Client: The target is a bacterial nitroreductase domain-containing protein: MKNTILDIFHRRYACHAFLPDRVIARTDLDIVLEAGRLSPSSFGLEQWKFVAVSKTTEKMALQAACFNQPQVGSASVVVVILAKTAELNPDSEYIARLMAREYPGRALAPALANYRAFHAATDVKAWSIAQCHIAAANMMTAAATLGLDTCAIGGFDPAAIKTLLGINSDRYEIALILPIGYCADLAPEKQRLPLSELVEYR

The starting nanobody, numbered sequentially like the target, is: QVQLQESGGGLVQPGGSLRLSCAASGSISKPNIMGWYRQAPGKQREPVAISLSSGYTNYAEPVKGRFTISRDNAQNKVYLQMNSLKPEDTAVYYCWLLDLVTREESWGQGTQVTVSS

Modelled complex:
């Protein structure tokens, strides 16, 4: 498995055009969504929600709201990754439930106090969106292990997408758009800065 | 509870043009999508063009550059200008509306477009 892991990262790339007639299996989609669900998050708060869009007309509308990027409309499924916002309020039932799970017993009171201080000092939307990118990275990796292709889309009109999907703006922000399918092109050779430019051992 | 009425279909020679119109009536939410599907004999109904009430539009690949969708939000009308028509555009064209609040789809009765010598 060790050498196989690097093969997956070489295989995974940003697909810019999918085969529109190839539909991914629901069981494979569920594995990708499970990888998102099992991702780590700050305080264990699981700041994500996933909306899987497969209907052709809704994908066409999403593509338009993603500035006509063609991979959105040609993908088999488009996963819209939502970042929780209102539920991250320290006084919410969501925080009470999840913090009790993560910090049981005597750990709970100091963890709640620490979270409240963190929340007060933090751009909560940006922090929540950052957690959703951890889930997205795991989902793209899982998709690659299944022979699926993805493309992370960061360029979109959030208001148009929330209207299209009926998303409550008080509860959620759009973190990322993730088309999934079978790419029409082969994976290009990876071009990356040398590791020596990126790593300092101490 | 939403009714869609198409008009403008007919017989046209290859290379010709037609303009389809669709009027929507009934209880329609402000955020909606209006558009056109088509169904050729023996084929599945397929989307042709969509127009979001926010102003975004999109087209199916075979019609890009030849068809133009437009809408009149005040009157709840949508139009499809079809230029450079080809025999493969022969189909029944259906007006379609998706209400983005209720999530209900509505369909017109369809209008025949035939492209033939």
């Amino acid at each position: 498995m060790k050498n196989t892991i690097l093969d997956i990262f070489h295989r995974r790339y940003a697909c810019h055009a999918f085969l529109p007639d190839r539909v991914i299996a629901r069981t494979d989609l569920d594995i990708v969504l499970e990888a998102g669900r099992l991702s780590p998050s700050s305080f264990g708060l699981e700041q994500w929600k996933f909306v899987a869009v497969s209907k052709t007309t809704e994908k066409m509308a999403l593509q338009a709201a993603c500035f006509n990027q063609p991979q959105v409309g040609s993908a088999s499924v488009v996963v819209v990754i939502l970042a929780k916002t209102a539920e991250l309020n320290p006084d919410s039932e969501y925080i009470a439930r999840l913090m009790a799970r993560e910090y049981p017993g005597r750990a709970l009171a100091p963890a709640l106090a620490n979270y409240r201080a963190f929340h007060a000092a933090t751009d909560v939307k940006a922090w929540s969106i950052a957690q959703c990118h951890i889930a997205a990275a795991n989902m793209m990796t899982a998709a690659a292990t299944l022979g699926l292709d993805t493309c992370a889309i960061g360029g979109f009109d959030p208001a148009a997408i929330k209207t299209l999907l009926g998303i409550n703006s008080d509860r959620y922000e759009i973190a990322l758009i993730l088309p999934i399918g079978y790419c029409a092109d082969l994976a290009p050779e990876k071009q990356r800065l040398p590791l020596s430019e990126l790593v300092e051992y101490r | 509870q939403v009714q869609l009425q198409e008009s403008g279909g007919g017989l046209v020679q290859p290379g010709g043009s037609l303009r389809l119109s669709c009027a929507a009536s009934g209880s329609i939410s402000k955020p909606n999508i209006m558009g056109w599907y088509r169904q050729a004999p023996g084929k599945q109904r397929e989307p042709v063009a969509i127009s979001l009430s926010s102003g975004y539009t999109n087209y199916a690949e075979p019609v890009k550059g030849r068809f133009t969708i437009s809408r009149d939000n005040a009157q709840n009308k949508v139009y499809l200008q079809m230029n450079s028509l080809k025999p493969e555009d022969t189909a029944v064209y259906y007006c379609w509306l998706l209400d983005l609040v209720t999530r209900e789809e509505s369909w017109g009765q369809g209008t025949q477009v035939t492209v033939s010598s």

Consultant: All structures and binding effects here come from computation rather than measurement.

Client: Does Y56K, in CDR2, cost us anything in binding?

Consultant: Yes, it is predicted to lose binding. The binder's Tyr56 lies against target Ala64, Asp157 and Ala160 and hydrogen-bonds to Asp157. Lysine forms a salt bridge with Asp157 and keeps Ala64, but lets go of Ala160. The charge pair apparently cannot make up for the broad ring.

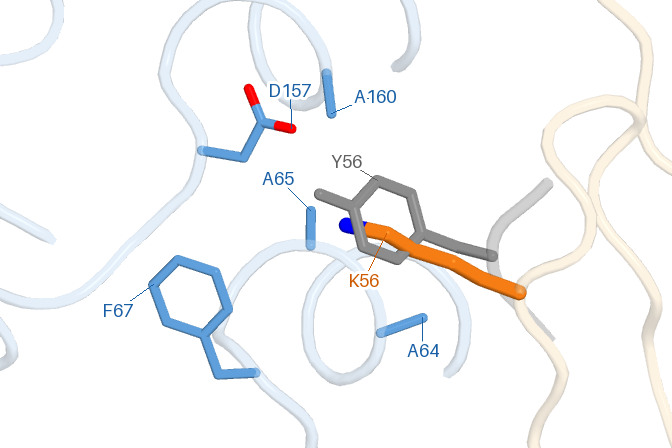
Y56K near target Ala64, Asp157 and Ala160, with the old side chain gray, the new one orange and target residues blue. Here and below, any dashes link polar atoms that lie close in one sampled model; some don't hold up in repeat predictions, and the text doesn't count them.

Client: Does L100I, in CDR3, impair binding?

Consultant: Yes, severely, according to the prediction. The binder's Leu100 rests against target Leu164. With isoleucine, the model finds no reliable binding arrangement, so there are no new contacts to compare. Isoleucine is similarly hydrophobic but branches closer to the backbone, which suggests that shape matters here.

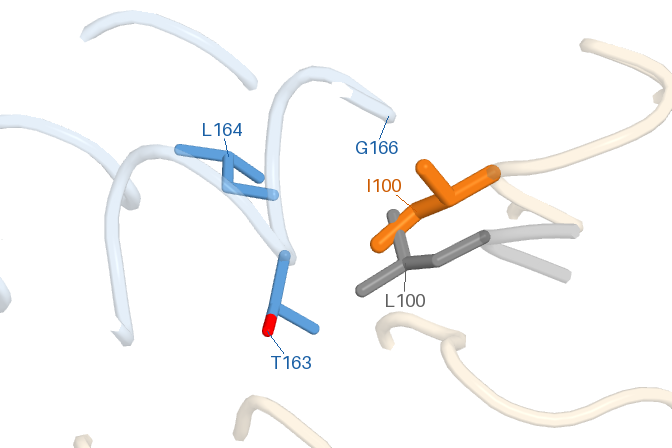
L100I with target Thr163, Leu164 and Gly166.

Client: What is your best estimate of whether T57W, in the binder's CDR2, strengthens, weakens or preserves binding?

Consultant: It strengthens it, by this estimate. Threonine and tryptophan both only graze target Ala64 and Asn68, so direct contact does not explain the gain. Elsewhere, binder Tyr56 gains contact with target Ala65, while framework Tyr37 and Pro47 settle against the target's own Thr57. The effect may be an indirect adjustment of fit. This design becomes the parent.

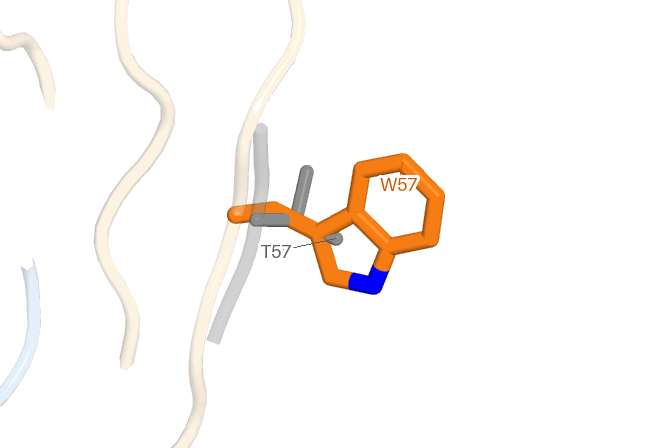
The binder's T57W change, with no target residue near enough to be drawn.

Client: With that tryptophan in place, does L100I cost us anything?

Consultant: Yes, a large loss of binding is predicted. Isoleucine touches target Thr163 and Leu164, as leucine does in this parent, and binder Ile33 gains contact with Leu164. However, binder Arg103 loses its hydrogen bond to the Leu164 backbone. The altered branching may disturb how CDR3 sits, even while the substituted residue keeps its partners.

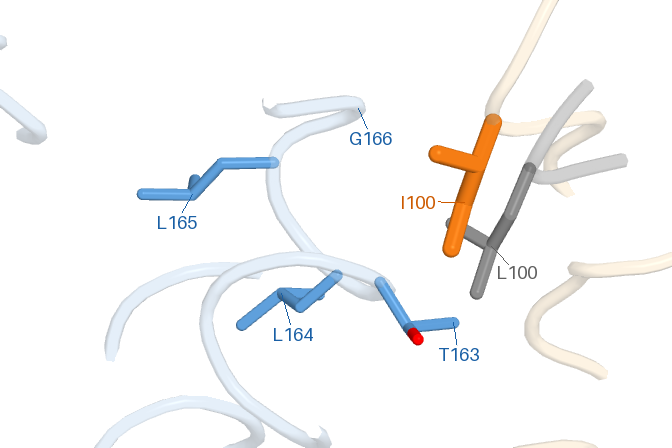
L100I beside target Thr163, Leu164, Leu165 and Gly166.

Client: Does Y59L, in CDR2, impair binding?

Consultant: No, it improves predicted binding. The binder's Tyr59 only brushes target Met60, and the smaller, nonaromatic leucine does the same. Nothing else shifts among the contacts, so they leave the improvement unexplained. Y59L joins T57W in the parent.

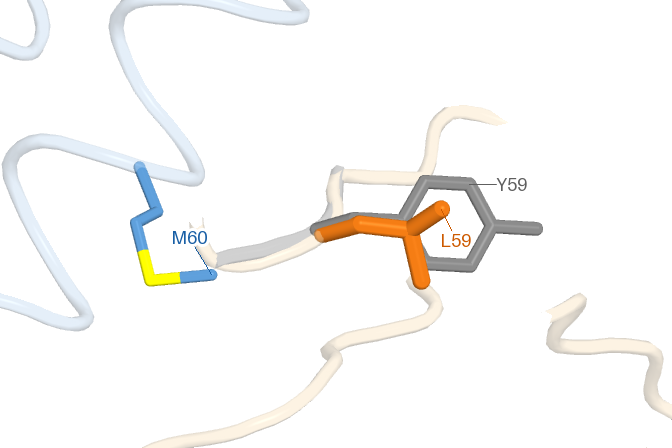
Y59L with target Met60.

Client: On this parent, would you estimate that Y56K strengthens, weakens or preserves binding?

Consultant: It weakens it greatly, by this estimate. Binder Tyr56 spans target Ala64, Ala65, Asp157 and Ala160, with a hydrogen bond to Asp157. Lysine keeps only Ala64 and Ala65 and forms no salt bridge. Binder Leu52 also loses target Ala61. A flexible chain seems a poor substitute for a ring that spans both stretches of the target.

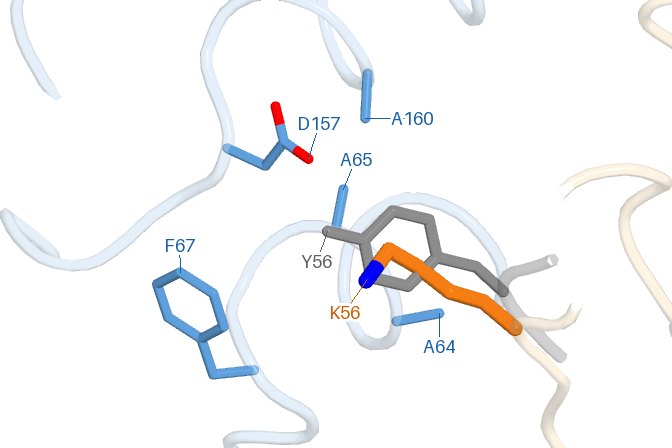
Y56K among target Ala64, Ala65, Asp157 and Ala160.

Client: Is there a binding cost to R103M, in CDR3?

Consultant: Yes, the predicted cost is heavy. The binder's Arg103 makes a salt bridge with target Glu58 and a hydrogen bond to the backbone of target Leu164. Methionine is long, but has neither the charge nor the hydrogen-bond donors for these jobs. That may be why the model cannot place this design with any certainty.

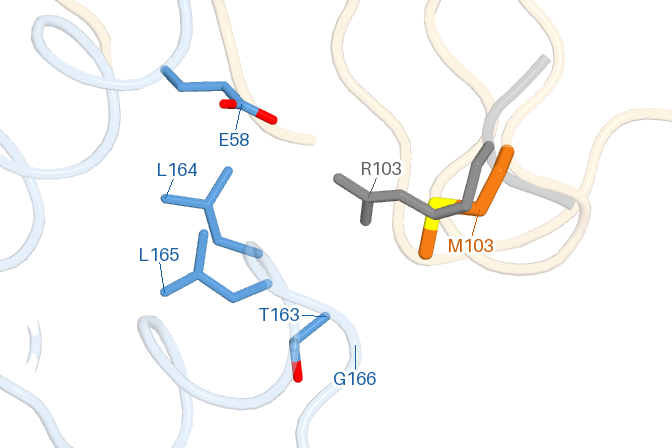
R103M laid onto the parent's pose, near target Glu58 and Leu164.

Client: Does I50N, in CDR2, impair binding?

Consultant: Yes, modelled binding is badly impaired. The binder's Ile50 nestles against Met60 and Ala61 on a target helix. With asparagine, no dependable complex emerges. A polar amide probably suits this nonpolar patch poorly, since it would give up water without finding good hydrogen-bond partners.

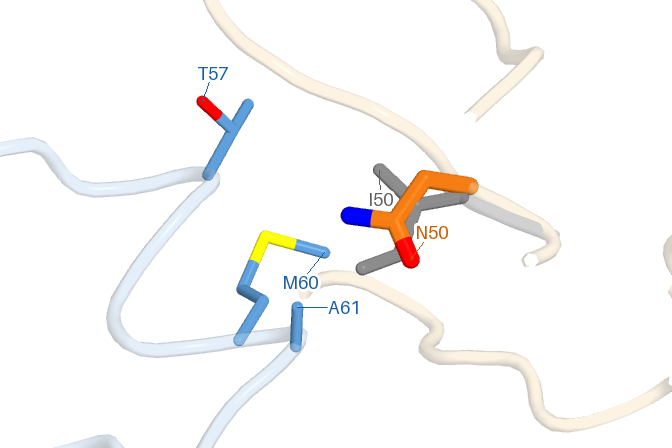
I50N overlaid on the parent's pose, beside target Thr57, Met60 and Ala61.

Client: What is your estimate for R103V: stronger, weaker or preserved binding?

Consultant: Much weaker, by this estimate, and the way the design would dock is uncertain. Valine is short and nonpolar, so it cannot reproduce arginine's links to target Glu58 and the Leu164 backbone. With methionine faring badly too, the likely requirement is arginine's charged, hydrogen-bonding tip at the end of a long chain.

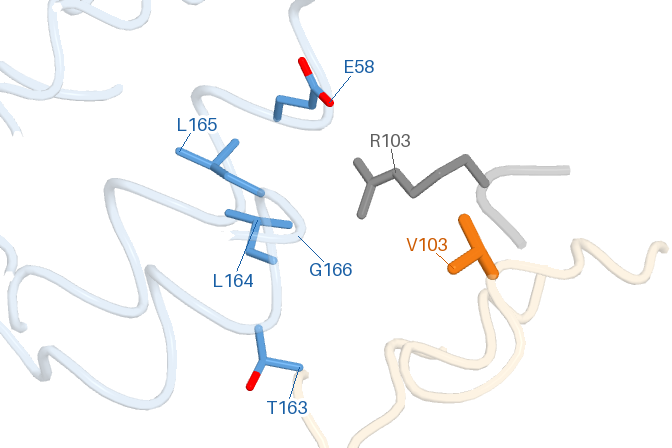
R103V with target Glu58, Thr163 and Leu164.

Client: Does L98E, in CDR3, cost us any binding?

Consultant: No, it is predicted to gain binding. The binder's Leu98 has no consistent contact with the target, whereas glutamate forms a salt bridge with target Lys55, already a partner of binder Glu105. That attraction seems to outweigh having the like-charged target Glu58 nearby. Binder Ile50 also gains target Thr57, while binder Pro47 loses target Met60. The parent now carries T57W, Y59L and L98E.

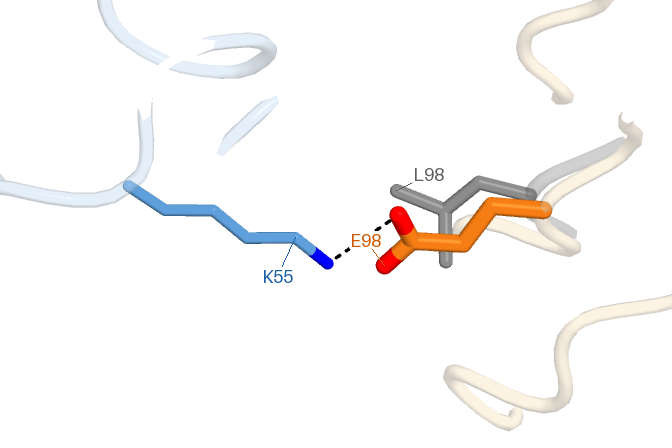
L98E with target Lys55.

Client: Does Y56K impair binding once that glutamate is present?

Consultant: Yes, the prediction is for impaired binding. Here lysine keeps all of tyrosine's partners, target Ala64, Ala65, Asp157 and Ala160, and trades the hydrogen bond to Asp157 for a salt bridge. The contacts alone do not explain the loss. Perhaps a rigid, flat ring covers the alanines better than a mobile, charged chain touching the same residues.

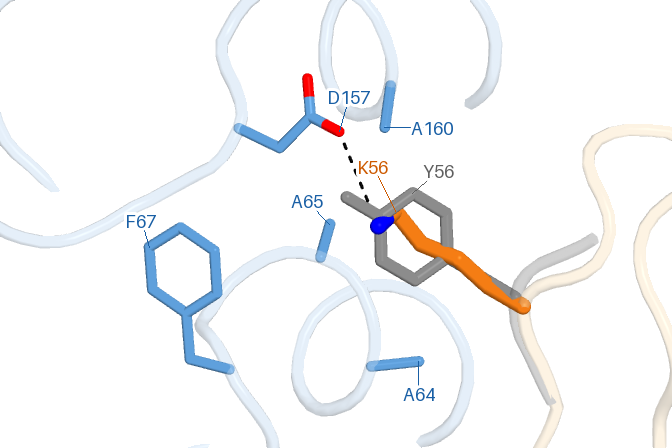
Y56K beside target Ala64, Ala65, Asp157 and Ala160.

Client: Could you estimate whether W96L, in CDR3, strengthens, weakens or preserves binding?

Consultant: It weakens it sharply, by this estimate. The binder's Trp96 presses against target Thr57, and leucine makes no lasting contact with the target. Binder Ile50 loses Thr57 too, although binder Pro47 regains target Met60. Tryptophan's size probably lets it fill a space that leucine cannot reach across.

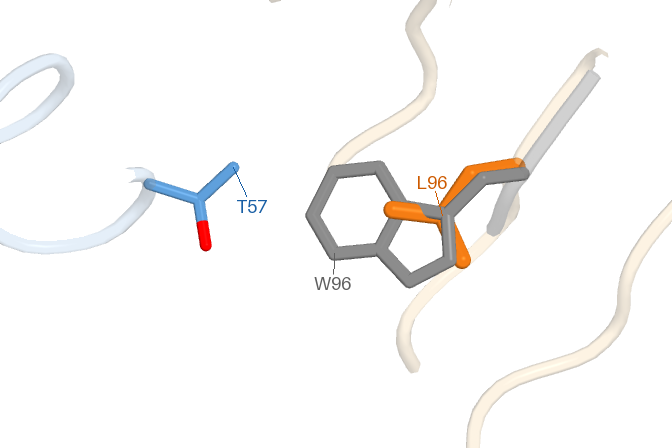
W96L with target Thr57.

Client: Do we give up any binding with N58Q, in CDR2?

Consultant: Yes, computed binding falls. In this parent, binder Asn58 touches target Met60 and hydrogen-bonds to both its backbone and target Gln63. Glutamine still touches Met60, but replaces both bonds with one to target Asn68. The amide is the same, so the extra methylene presumably carries it past the original partners.

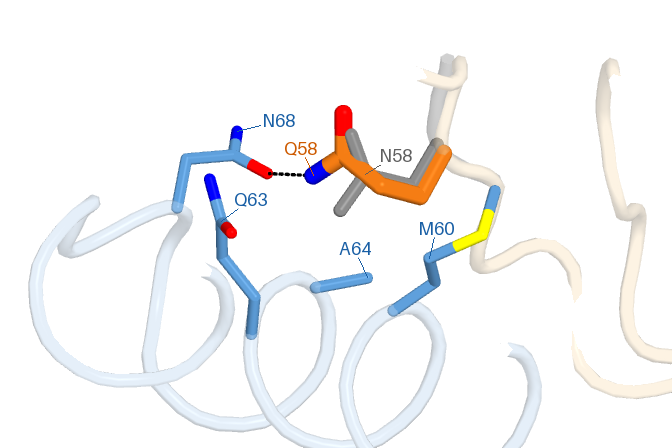
N58Q among target Met60, Gln63, Ala64 and Asn68.

Client: Does L59Q, in CDR2, impair binding?

Consultant: No, predicted binding is left about intact. Like leucine, glutamine at binder position 59 only skims target Met60, so hydrophobicity seems unimportant here. Binder Asn58 loses its hydrogen bond to target Gln63, which suggests that this bond is dispensable. With no clear gain, the parent keeps Leu59.

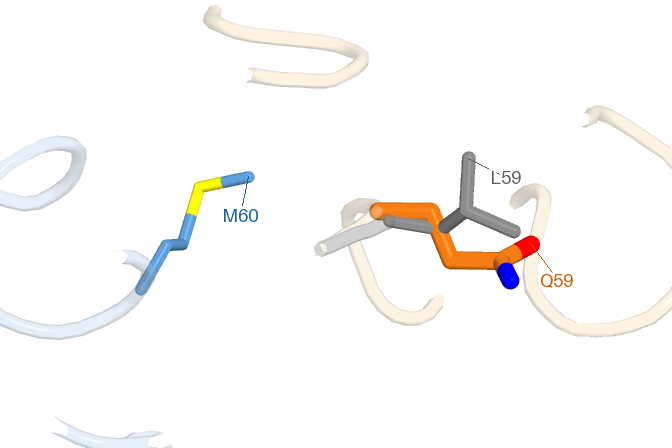
L59Q with target Met60.

Client: By your best estimate, does Y56D strengthen, weaken or preserve binding?

Consultant: It weakens it considerably, by this estimate. Aspartate keeps only target Ala64, giving up tyrosine's contacts with Ala65 and Ala160 and its hold on Asp157. Binder Asn58 also loses its bond to target Gln63. Aspartate is probably too short to cover the patch, and its negative charge is a poor match for Asp157.

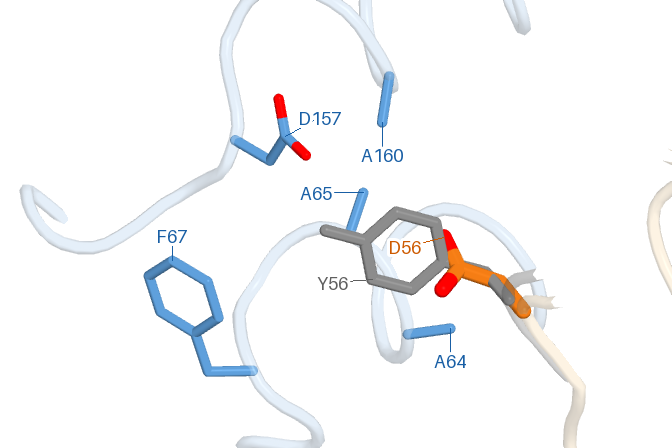
Y56D near target Ala64, Ala65, Asp157 and Ala160.

Client: Does L52V, in CDR2, cost us anything in binding?

Consultant: Yes, a great deal in the prediction. The binder's Leu52 sits snugly against target Ala61, while valine, one carbon shorter, hardly reaches it. Alanine offers only a methyl group, so the binder probably has to supply the length needed to close the gap.

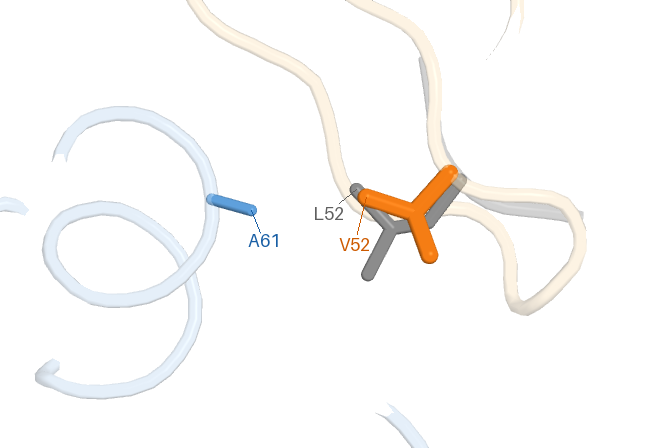
L52V with target Ala61.

Client: Does I50P impair binding?

Consultant: Yes, binding is expected to suffer. Binder Ile50 touches target Thr57, Met60 and Ala61, and proline keeps only Met60. Binder Pro47 regains Met60, while binder Asn58 loses its bond to target Gln63. Proline is nonpolar, but its compact ring covers less of the helix and may also strain the binder's backbone.

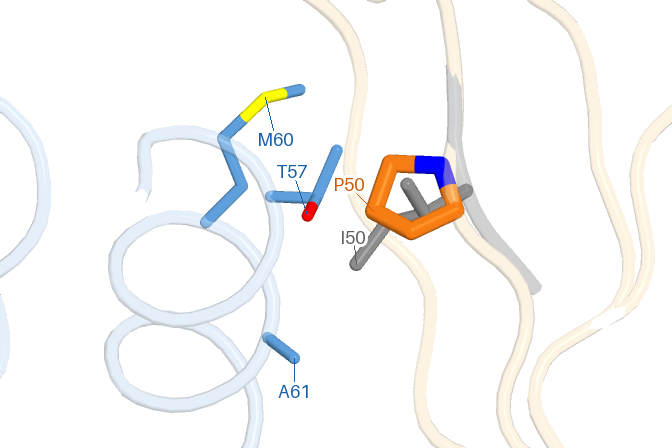
I50P beside target Thr57, Met60 and Ala61.

Client: Which design comes out best overall?

Consultant: The one carrying T57W, Y59L and L98E. It is predicted to bind far better than the starting nanobody, and its interface is modelled with confidence. Its sequence is: QVQLQESGGGLVQPGGSLRLSCAASGSISKPNIMGWYRQAPGKQREPVAISLSSGYWNLAEPVKGRFTISRDNAQNKVYLQMNSLKPEDTAVYYCWLEDLVTREESWGQGTQVTVSS

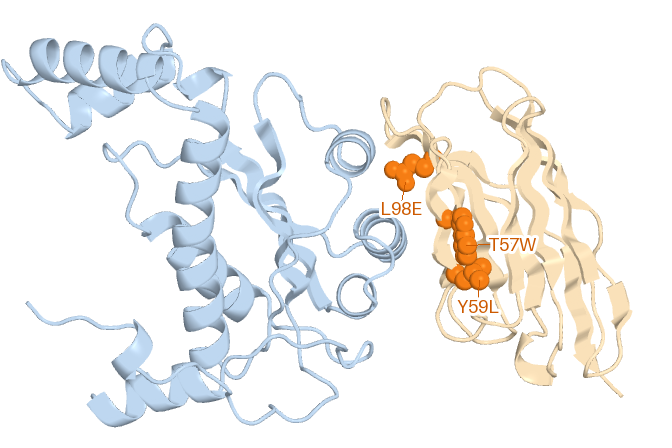
The whole final complex, with the target pale blue, the binder pale orange and the side chains that differ from the start as orange spheres.

Client: What does this target want from a binder?

Consultant: The predictions favor close, well-shaped coverage of two helical stretches, around target Thr57 to Ala65 and Ala160 to Leu164. On the binder, that means a large aromatic Trp96 against target Thr57, hydrophobic Ile50 across Thr57, Met60 and Ala61, and Leu52 reaching Ala61. Binder Tyr56 bridges the two stretches and hydrogen-bonds to target Asp157, while binder Leu100 fits against target Leu164.

They also favor precisely placed polar groups. Binder Arg103 ties target Glu58 to the Leu164 backbone, binder Asn58 has the right length for the target's Met60 backbone, and acidic Glu98 joins Glu105 in pairing with target Lys55. At the binder's margin, tryptophan is preferred to threonine at 57, and leucine or glutamine serves at 59, with no direct contact to explain why. Binder Pro31, Tyr37, Pro47 and Glu105 all touch the target, but their importance is untested.

The predictions argue against lysine or aspartate at binder position 56, nonpolar replacements at 103, asparagine or proline at 50, and smaller side chains at 52 or 96. Even conservative swaps, such as isoleucine at 100 or glutamine at 58, lower predicted binding, so reach and shape appear to matter as much as chemical class.